User: The target is a DUF892 family protein from Bacteroidota, possibly just one domain of it.

Target sequence: MNATNIQDFSTLLQRLWSIENLLVEAMPGMIEKASNLGLQKSLAHHFEETRQHKVAIEAICKQLGIDPTGGEPDMGLQEILKQGDKELSKGSAETSGEEIDAILINNALQVEQYEMDAYMPAGDAAEFAGFEGVSQRLRLTLAEERQADTKLRFLLKSLYSPTAEIGQMGN

The starting design is a 78-residue minibinder: MSERERLARRLREAVGSADVDRMFETVDEILARYPDPREFFRDAVRAHRGNPQALKRIAALAEEADPDAAAGLFRDEQ

Backbone model:
Amino acid sequence: MNATNIQDFSTLLQRLWSIENLLVEAMPGMIEKASNLGLQKSLAHHFEETRQHKVAIEAICKQLGIDPTGGEPDMGLQEILKQGDKELSKGSAETSGEEIDAILINNALQVEQYEMDAYMPAGDAAEFAGFEGVSQRLRLTLAEERQADTKLRFLLKSLYSPTAEIGQMGN
Amino acid sequence: MSERERLARRLREAVGSADVDRMFETVDEILARYPDPREFFRDAVRAHRGNPQALKRIAALAEEADPDAAAGLFRDEQ
Repeated sequence: MNATNIQDFSTLLQRLWSIENLLVEAMPGMIEKASNLGLQKSLAHHFEETRQHKVAIEAICKQLGIDPTGGEPDMGLQEILKQGDKELSKGSAETSGEEIDAILINNALQVEQYEMDAYMPAGDAAEFAGFEGVSQRLRLTLAEERQADTKLRFLLKSLYSPTAEIGQMGN
Repeated sequence: MSERERLARRLREAVGSADVDRMFETVDEILARYPDPREFFRDAVRAHRGNPQALKRIAALAEEADPDAAAGLFRDEQ
């Protein structure tokens, strides 16, 4: 492994750290706004996962002699979060909890897709560079983000299931 | 209490409390040990008769875990 490969990989890790740090800062507000109990619990659980993802990146950076805070705040994620805030600000006191929950879920789904798009090339880069343990750790986080995406899609489906279907199930 | 009964109870309870993470953990554990999860979902449906929100969660969960299991879940001869 040469110095150029390490510097390129440093940039990817710093990006991941910025993404997770921004989410650690944003998620408590999302949890507070959620009205559906299942959504609140799922966001709280994923917030703890997000904190652990940040710790994992910090540990990887320490092992490799990289400053995880050495990059710029991730503008792509900031834009996604700003768009979610903009959607929430269009609401009023009469906006239903279900409408707020749908905005939160759709914004969180955009976040999860953004994270998966960031972790996949980082995991590939670690593997290419021969950092097998680092690659496995990053792919574990990728799998957790995929599962978070699946849980969010489950929650959205649960909010919008047709009444006719439910009547048939309920007997 | 058997392992099967423990998992069935966990699924019923997680569905009832809307504990999404527990639902997914329980289904993962069920699928790791039992090739056919259909009776676990049927048990959950029976336990939550008359609770439309719980039934919505079971339907969505079954579809995510095993679409074939979901297809037969709510027949009259359950």

Where does it sit?

Model: On a mostly helical surface that includes target G38, K41, H45 and the stretch from T150 to M169. Binder helices 2 and 4 meet around target F154. Every structure and outcome here is a computed prediction, with no laboratory measurement behind it.

User: Briefly, what does the binder replacement pair V20Y+M23V do to binding?

Model: It is predicted to impair it greatly. Binder V20 nestles among target G38, K151, F154 and L155, and M23 lies against F154. The variant has no reliable pose. Tyrosine may be too bulky for valine's niche, while valine may lack methionine's reach.

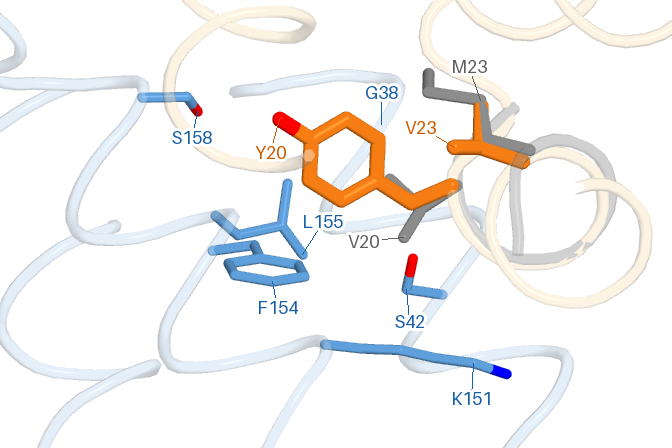
V20Y+M23V near target G38, K151, F154 and L155, with old side chains gray, new ones orange and target residues blue. Dashes in these pictures mark polar contacts in a single prediction; the text follows the consensus of the predictions, so the two can differ.

User: Describe the binding consequence of F24D+A60M.

Model: A large predicted decline. Binder F24 rests on target T150, K151 and F154, and A60 also touches F154. No dependable placement remains. Aspartate probably suits that nonpolar contact poorly, though methionine could also crowd the interface.

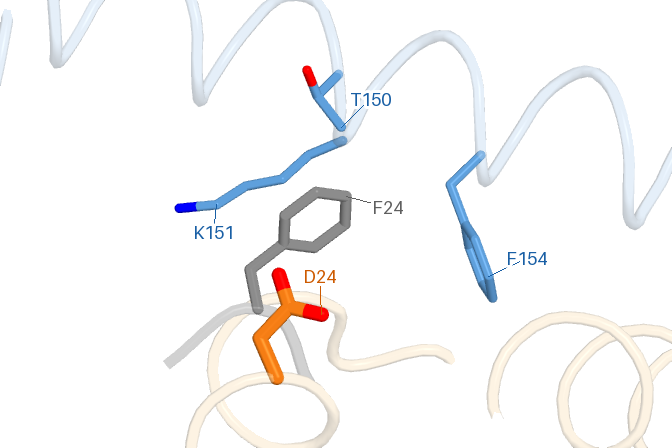
F24D beside target T150, K151 and F154.

User: Does M23A+F24R+P52N+L55I make the association less stable?

Model: Yes, much less in the prediction, which settles on no clear pose. Binder P52 and L55 only graze target I166, so the likelier damage is around target F154, where M23 shrinks and F24 trades its ring for a positive charge near target K151.

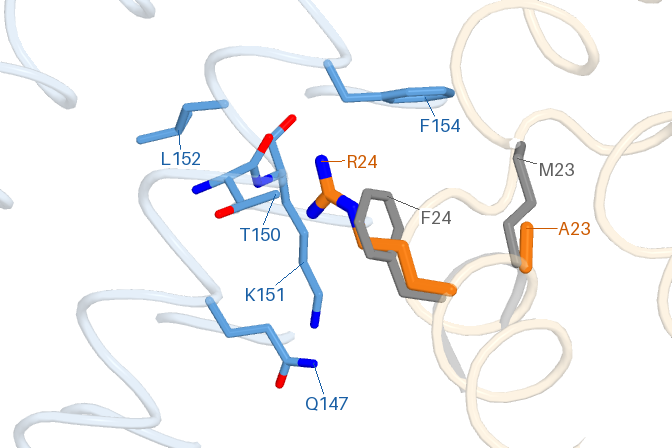
F24R+M23A overlaid on the earlier pose, near target T150, K151 and F154.

User: S17E+A59M and binding, in short?

Model: Much weaker predicted binding, with the docking uncertain. Binder S17 hydrogen-bonds to target K41 through backbone, which glutamate could in principle also do, and A59 has no lasting contact. The contacts leave this loss unexplained.

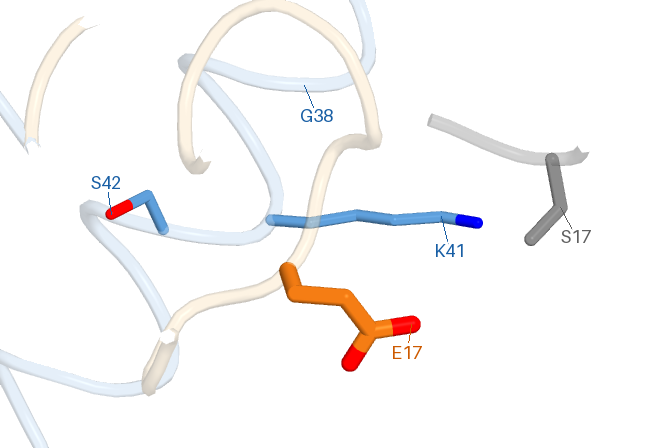
S17E overlaid on the earlier pose, near target G38, K41 and S42.

User: What is the consequence of A18Q+F24N+E64L+F74W?

Model: A steep predicted decline, without a trustworthy pose. Binder A18 and E64 hardly meet the target, whereas F24 sits against target F154 and F74 against target M169. The small, polar asparagine is a plausible cause, but the larger tryptophan may contribute.

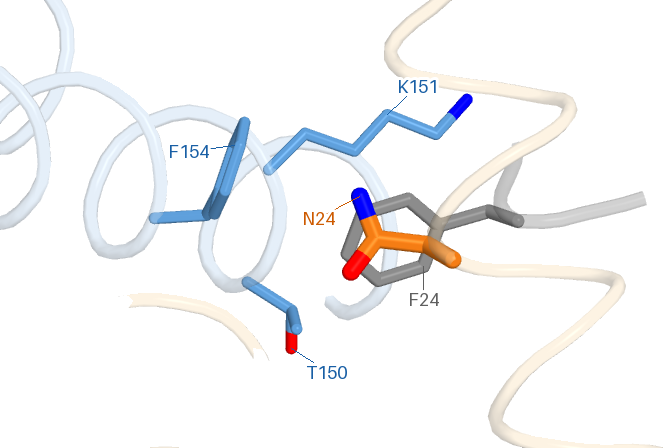
F24N beside target T150, K151 and F154.

User: Does R49I+L55V destabilize the complex?

Model: Yes, it is expected to be far less stable, and its arrangement becomes uncertain. Binder R49 only brushes target N171, and L55 brushes I166 and G170. Such light contacts do not explain the drop. The starting sequence is still the working design.

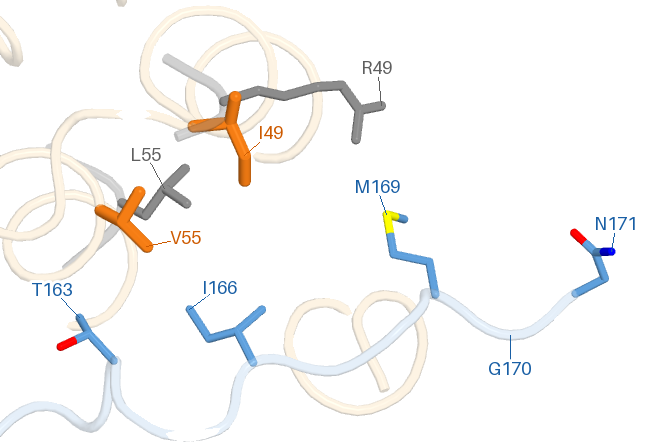
L55V+R49I near target I166, G170 and N171.

User: Briefly, K56R+E64M?

Model: It greatly improves predicted binding. Binder E64 scarcely reaches target T150, but M64 lies across T150, R153, F154 and K157. Binder E63 also gains a salt bridge to target K157. R56 keeps the lysine's contact with target S161 but loses I166. Methionine's flexible, nonpolar chain probably extends the packing around F154, although its effect is not isolated. Both replacements enter the working design.

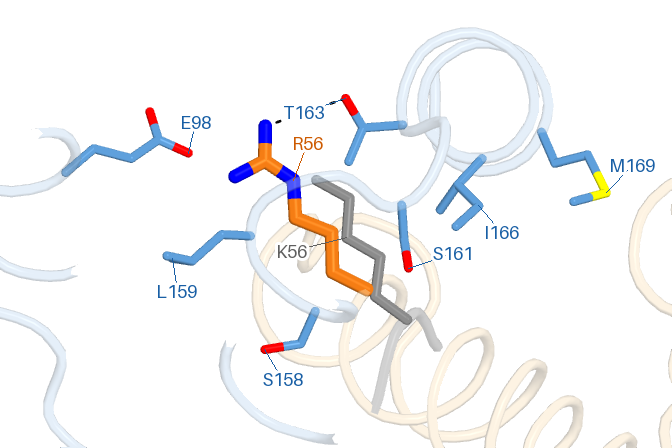
K56R near target S161, T163 and I166.

User: How would you sum up V20T+F24Y+R56D+A59L?

Model: A large decline in modelled binding, with no credible pose. Binder V20 and F24 each acquire a hydroxyl where they meet target K151 and F154, and burying those groups may be costly. Position 56, beside target S161, also reverses charge, and A59 grows, so the blame cannot be assigned.

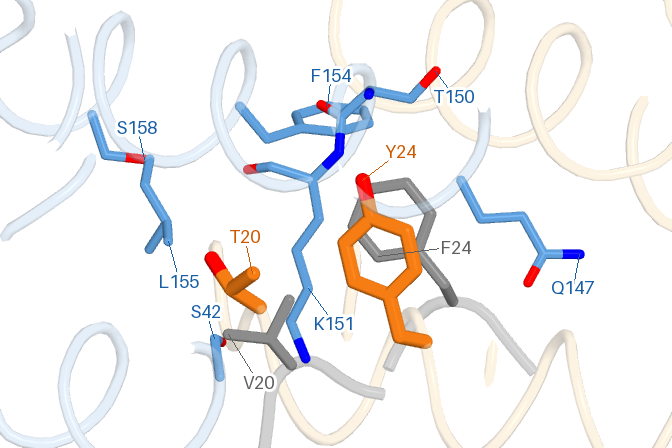
V20T+F24Y near target T150, K151, F154 and L155.

User: Does D21E+F74I make the association less stable?

Model: Yes, it is predicted to be much less stable. Binder E21 keeps the aspartate's contact with target H45 and salt bridge to K151, and adds packing against K151. But I74 loses the hold that F74 has on target I166 and M169. The pose shifts: binder R56 gains target S158, while S17, A18 and M64 lose target K41, L37 and T150, respectively. Losing the ring looks the likelier cause.

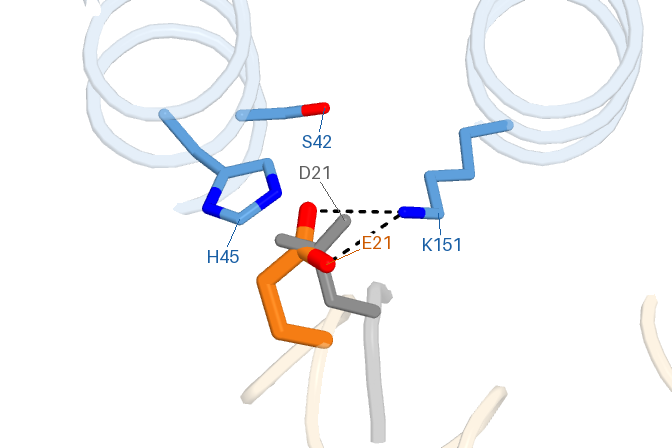
D21E beside target S42, H45 and K151.

User: In brief, what does V20I+R56E do?

Model: It sharply impairs predicted binding. Binder I20 touches the same target residues as valine, while position 56 moves from target S161 to T163. Binder A18, A60 and M64 lose target L37, S158 and T150, respectively. The extra bulk at 20 may nudge the helices, or the negative charge at 56 may be unwelcome.

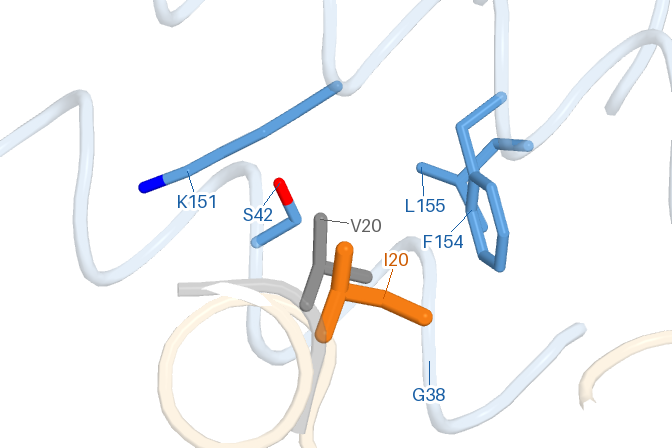
V20I among target G38, K151, F154 and L155.

User: And the consequence of R49E+Q53G+A60D+L61A?

Model: A large predicted decline, leaving no convincing pose. Binder A60 sits against target F154, K157 and S158, and L61 against F154. Aspartate puts charge into that patch and alanine strips away nonpolar surface, so either could hurt. R49 and Q53 make little contact, though glycine may loosen helix 4.

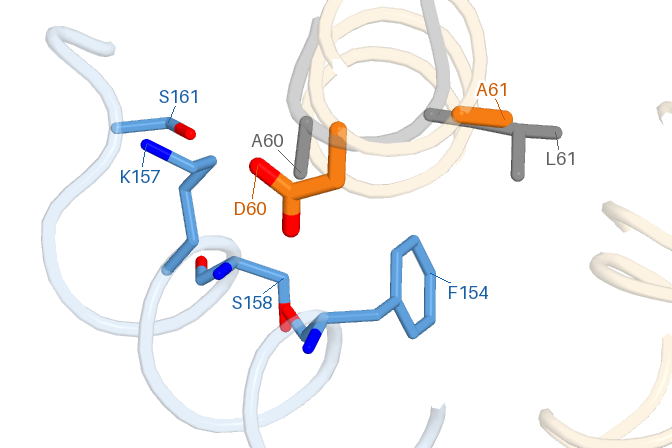
A60D+L61A overlaid on the earlier pose, near target F154, K157 and S158.

User: Does D21E+R75E lower the stability of the complex?

Model: No, the modelled association becomes more stable. Binder E21 retains the salt bridge to target K151, adds packing against it, and hydrogen-bonds to target H45. Glutamate's extra reach seems to suit them. Position 75 has no persistent contact before or after, though its charge could still matter. This also points toward F74I as the problem in the earlier D21E step. The working design takes both replacements.

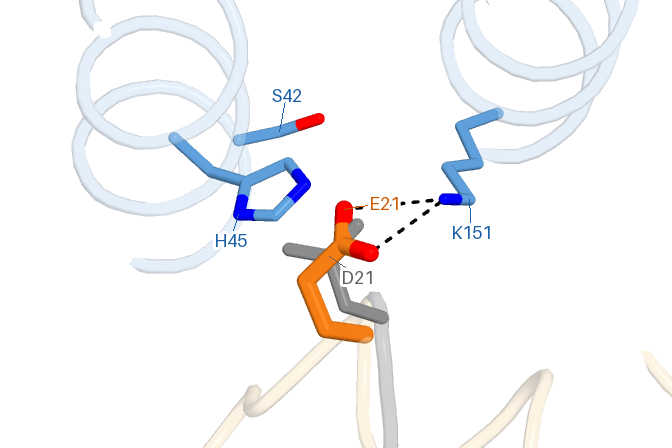
D21E with target S42, H45 and K151.

User: Briefly, A18E+R56K+R57Y+A60V and binding?

Model: They are predicted to improve it. Binder E18 keeps alanine's contact with target L37 and adds a hydrogen bond to the backbone of G38. Y57 stays on target F154, reaches S158 and hydrogen-bonds to N36, to which binder Q53 now bonds too. V60 fills alanine's place against target F154, K157 and S158 with more nonpolar bulk.

There are costs. By now binder R56 has a salt bridge to target E98, which K56 gives up while gaining a hydrogen bond to T163, and binder M64 loses target T150 and K157. The new hydrogen bonds and fuller packing may outweigh these losses, but no single replacement can be credited. All four join the working design.

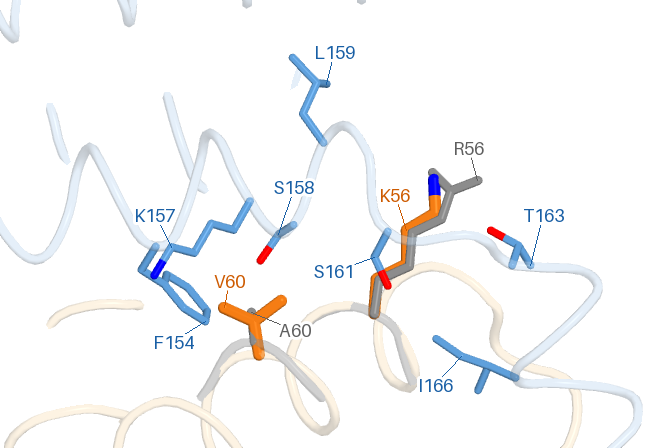
R56K+A60V near target F154, K157, S158, S161 and T163.

User: Describe the consequence of G72D+E77D.

Model: None, or nearly so, in the prediction. Binder position 72 stays clear of the target, and D77 loses the backbone-to-backbone hydrogen bond from E77 to target G170. That loop contact apparently matters little. The working design is unchanged.

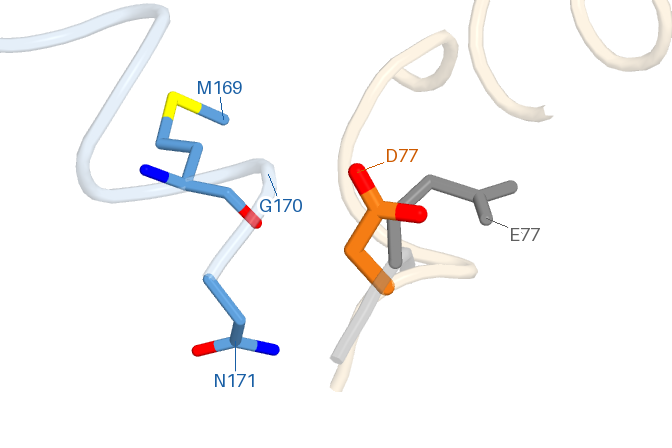
E77D near target M169, G170 and N171.

User: Does F24L+K56V make the association less stable?

Model: Yes, far less by prediction, and the pose becomes unreliable. Leucine is nonpolar but lacks the flat ring that binder F24 lays against target T150, K151 and F154. Valine lacks the length and amino group that binder K56 offers target S161 and T163. Either loss could be responsible.

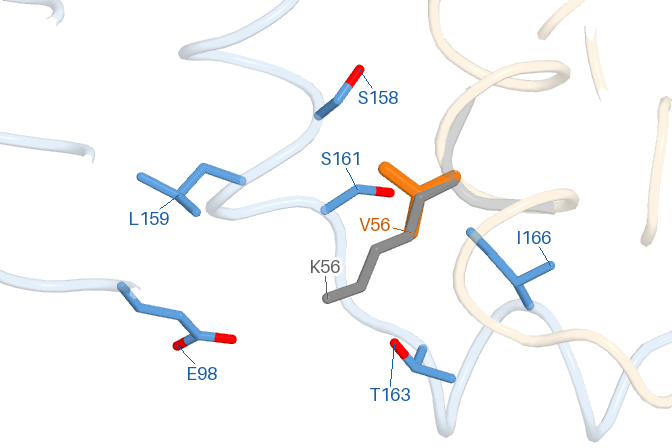
K56V overlaid on the earlier pose, near target E98, S161 and T163.

User: Which design comes out best overall?

Model: The working design, carrying A18E+D21E+R57Y+A60V+E64M+R75E, with position 56 back to lysine. Its predicted binding is far better than the start's, and its interface is modelled with confidence.

Final sequence: MSERERLARRLREAVGSEDVERMFETVDEILARYPDPREFFRDAVRAHRGNPQALKYIAVLAEMADPDAAAGLFEDEQ

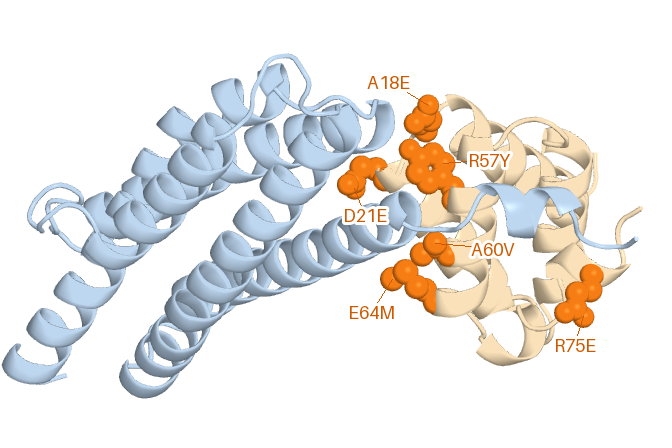
The whole final complex, with the target pale blue, the binder pale orange and side chains that differ from the start as orange spheres.

User: What does this target want from a binder?

Model: The predictions favor a largely nonpolar cluster around target F154, made of binder V20, M23, F24, Y57, V60, L61 and M64. Within it they favor compact valine at 20 and phenylalanine at 24, since every variant altering either fares much worse, though always alongside other replacements.

Around that core, they favor glutamate at binder 21 for target H45 and K151, glutamate at 18 near the target G38 backbone, and tyrosine at 57 reaching target N36. Binder 56 suits a long, positive side chain near target S161 and T163, and 74 suits phenylalanine against target I166 and M169.

They argue against charge or lost bulk at binder 24, 60 and 61, acidic or short side chains at 56, and assuming that lightly touching positions such as 49 and 55 are free to change.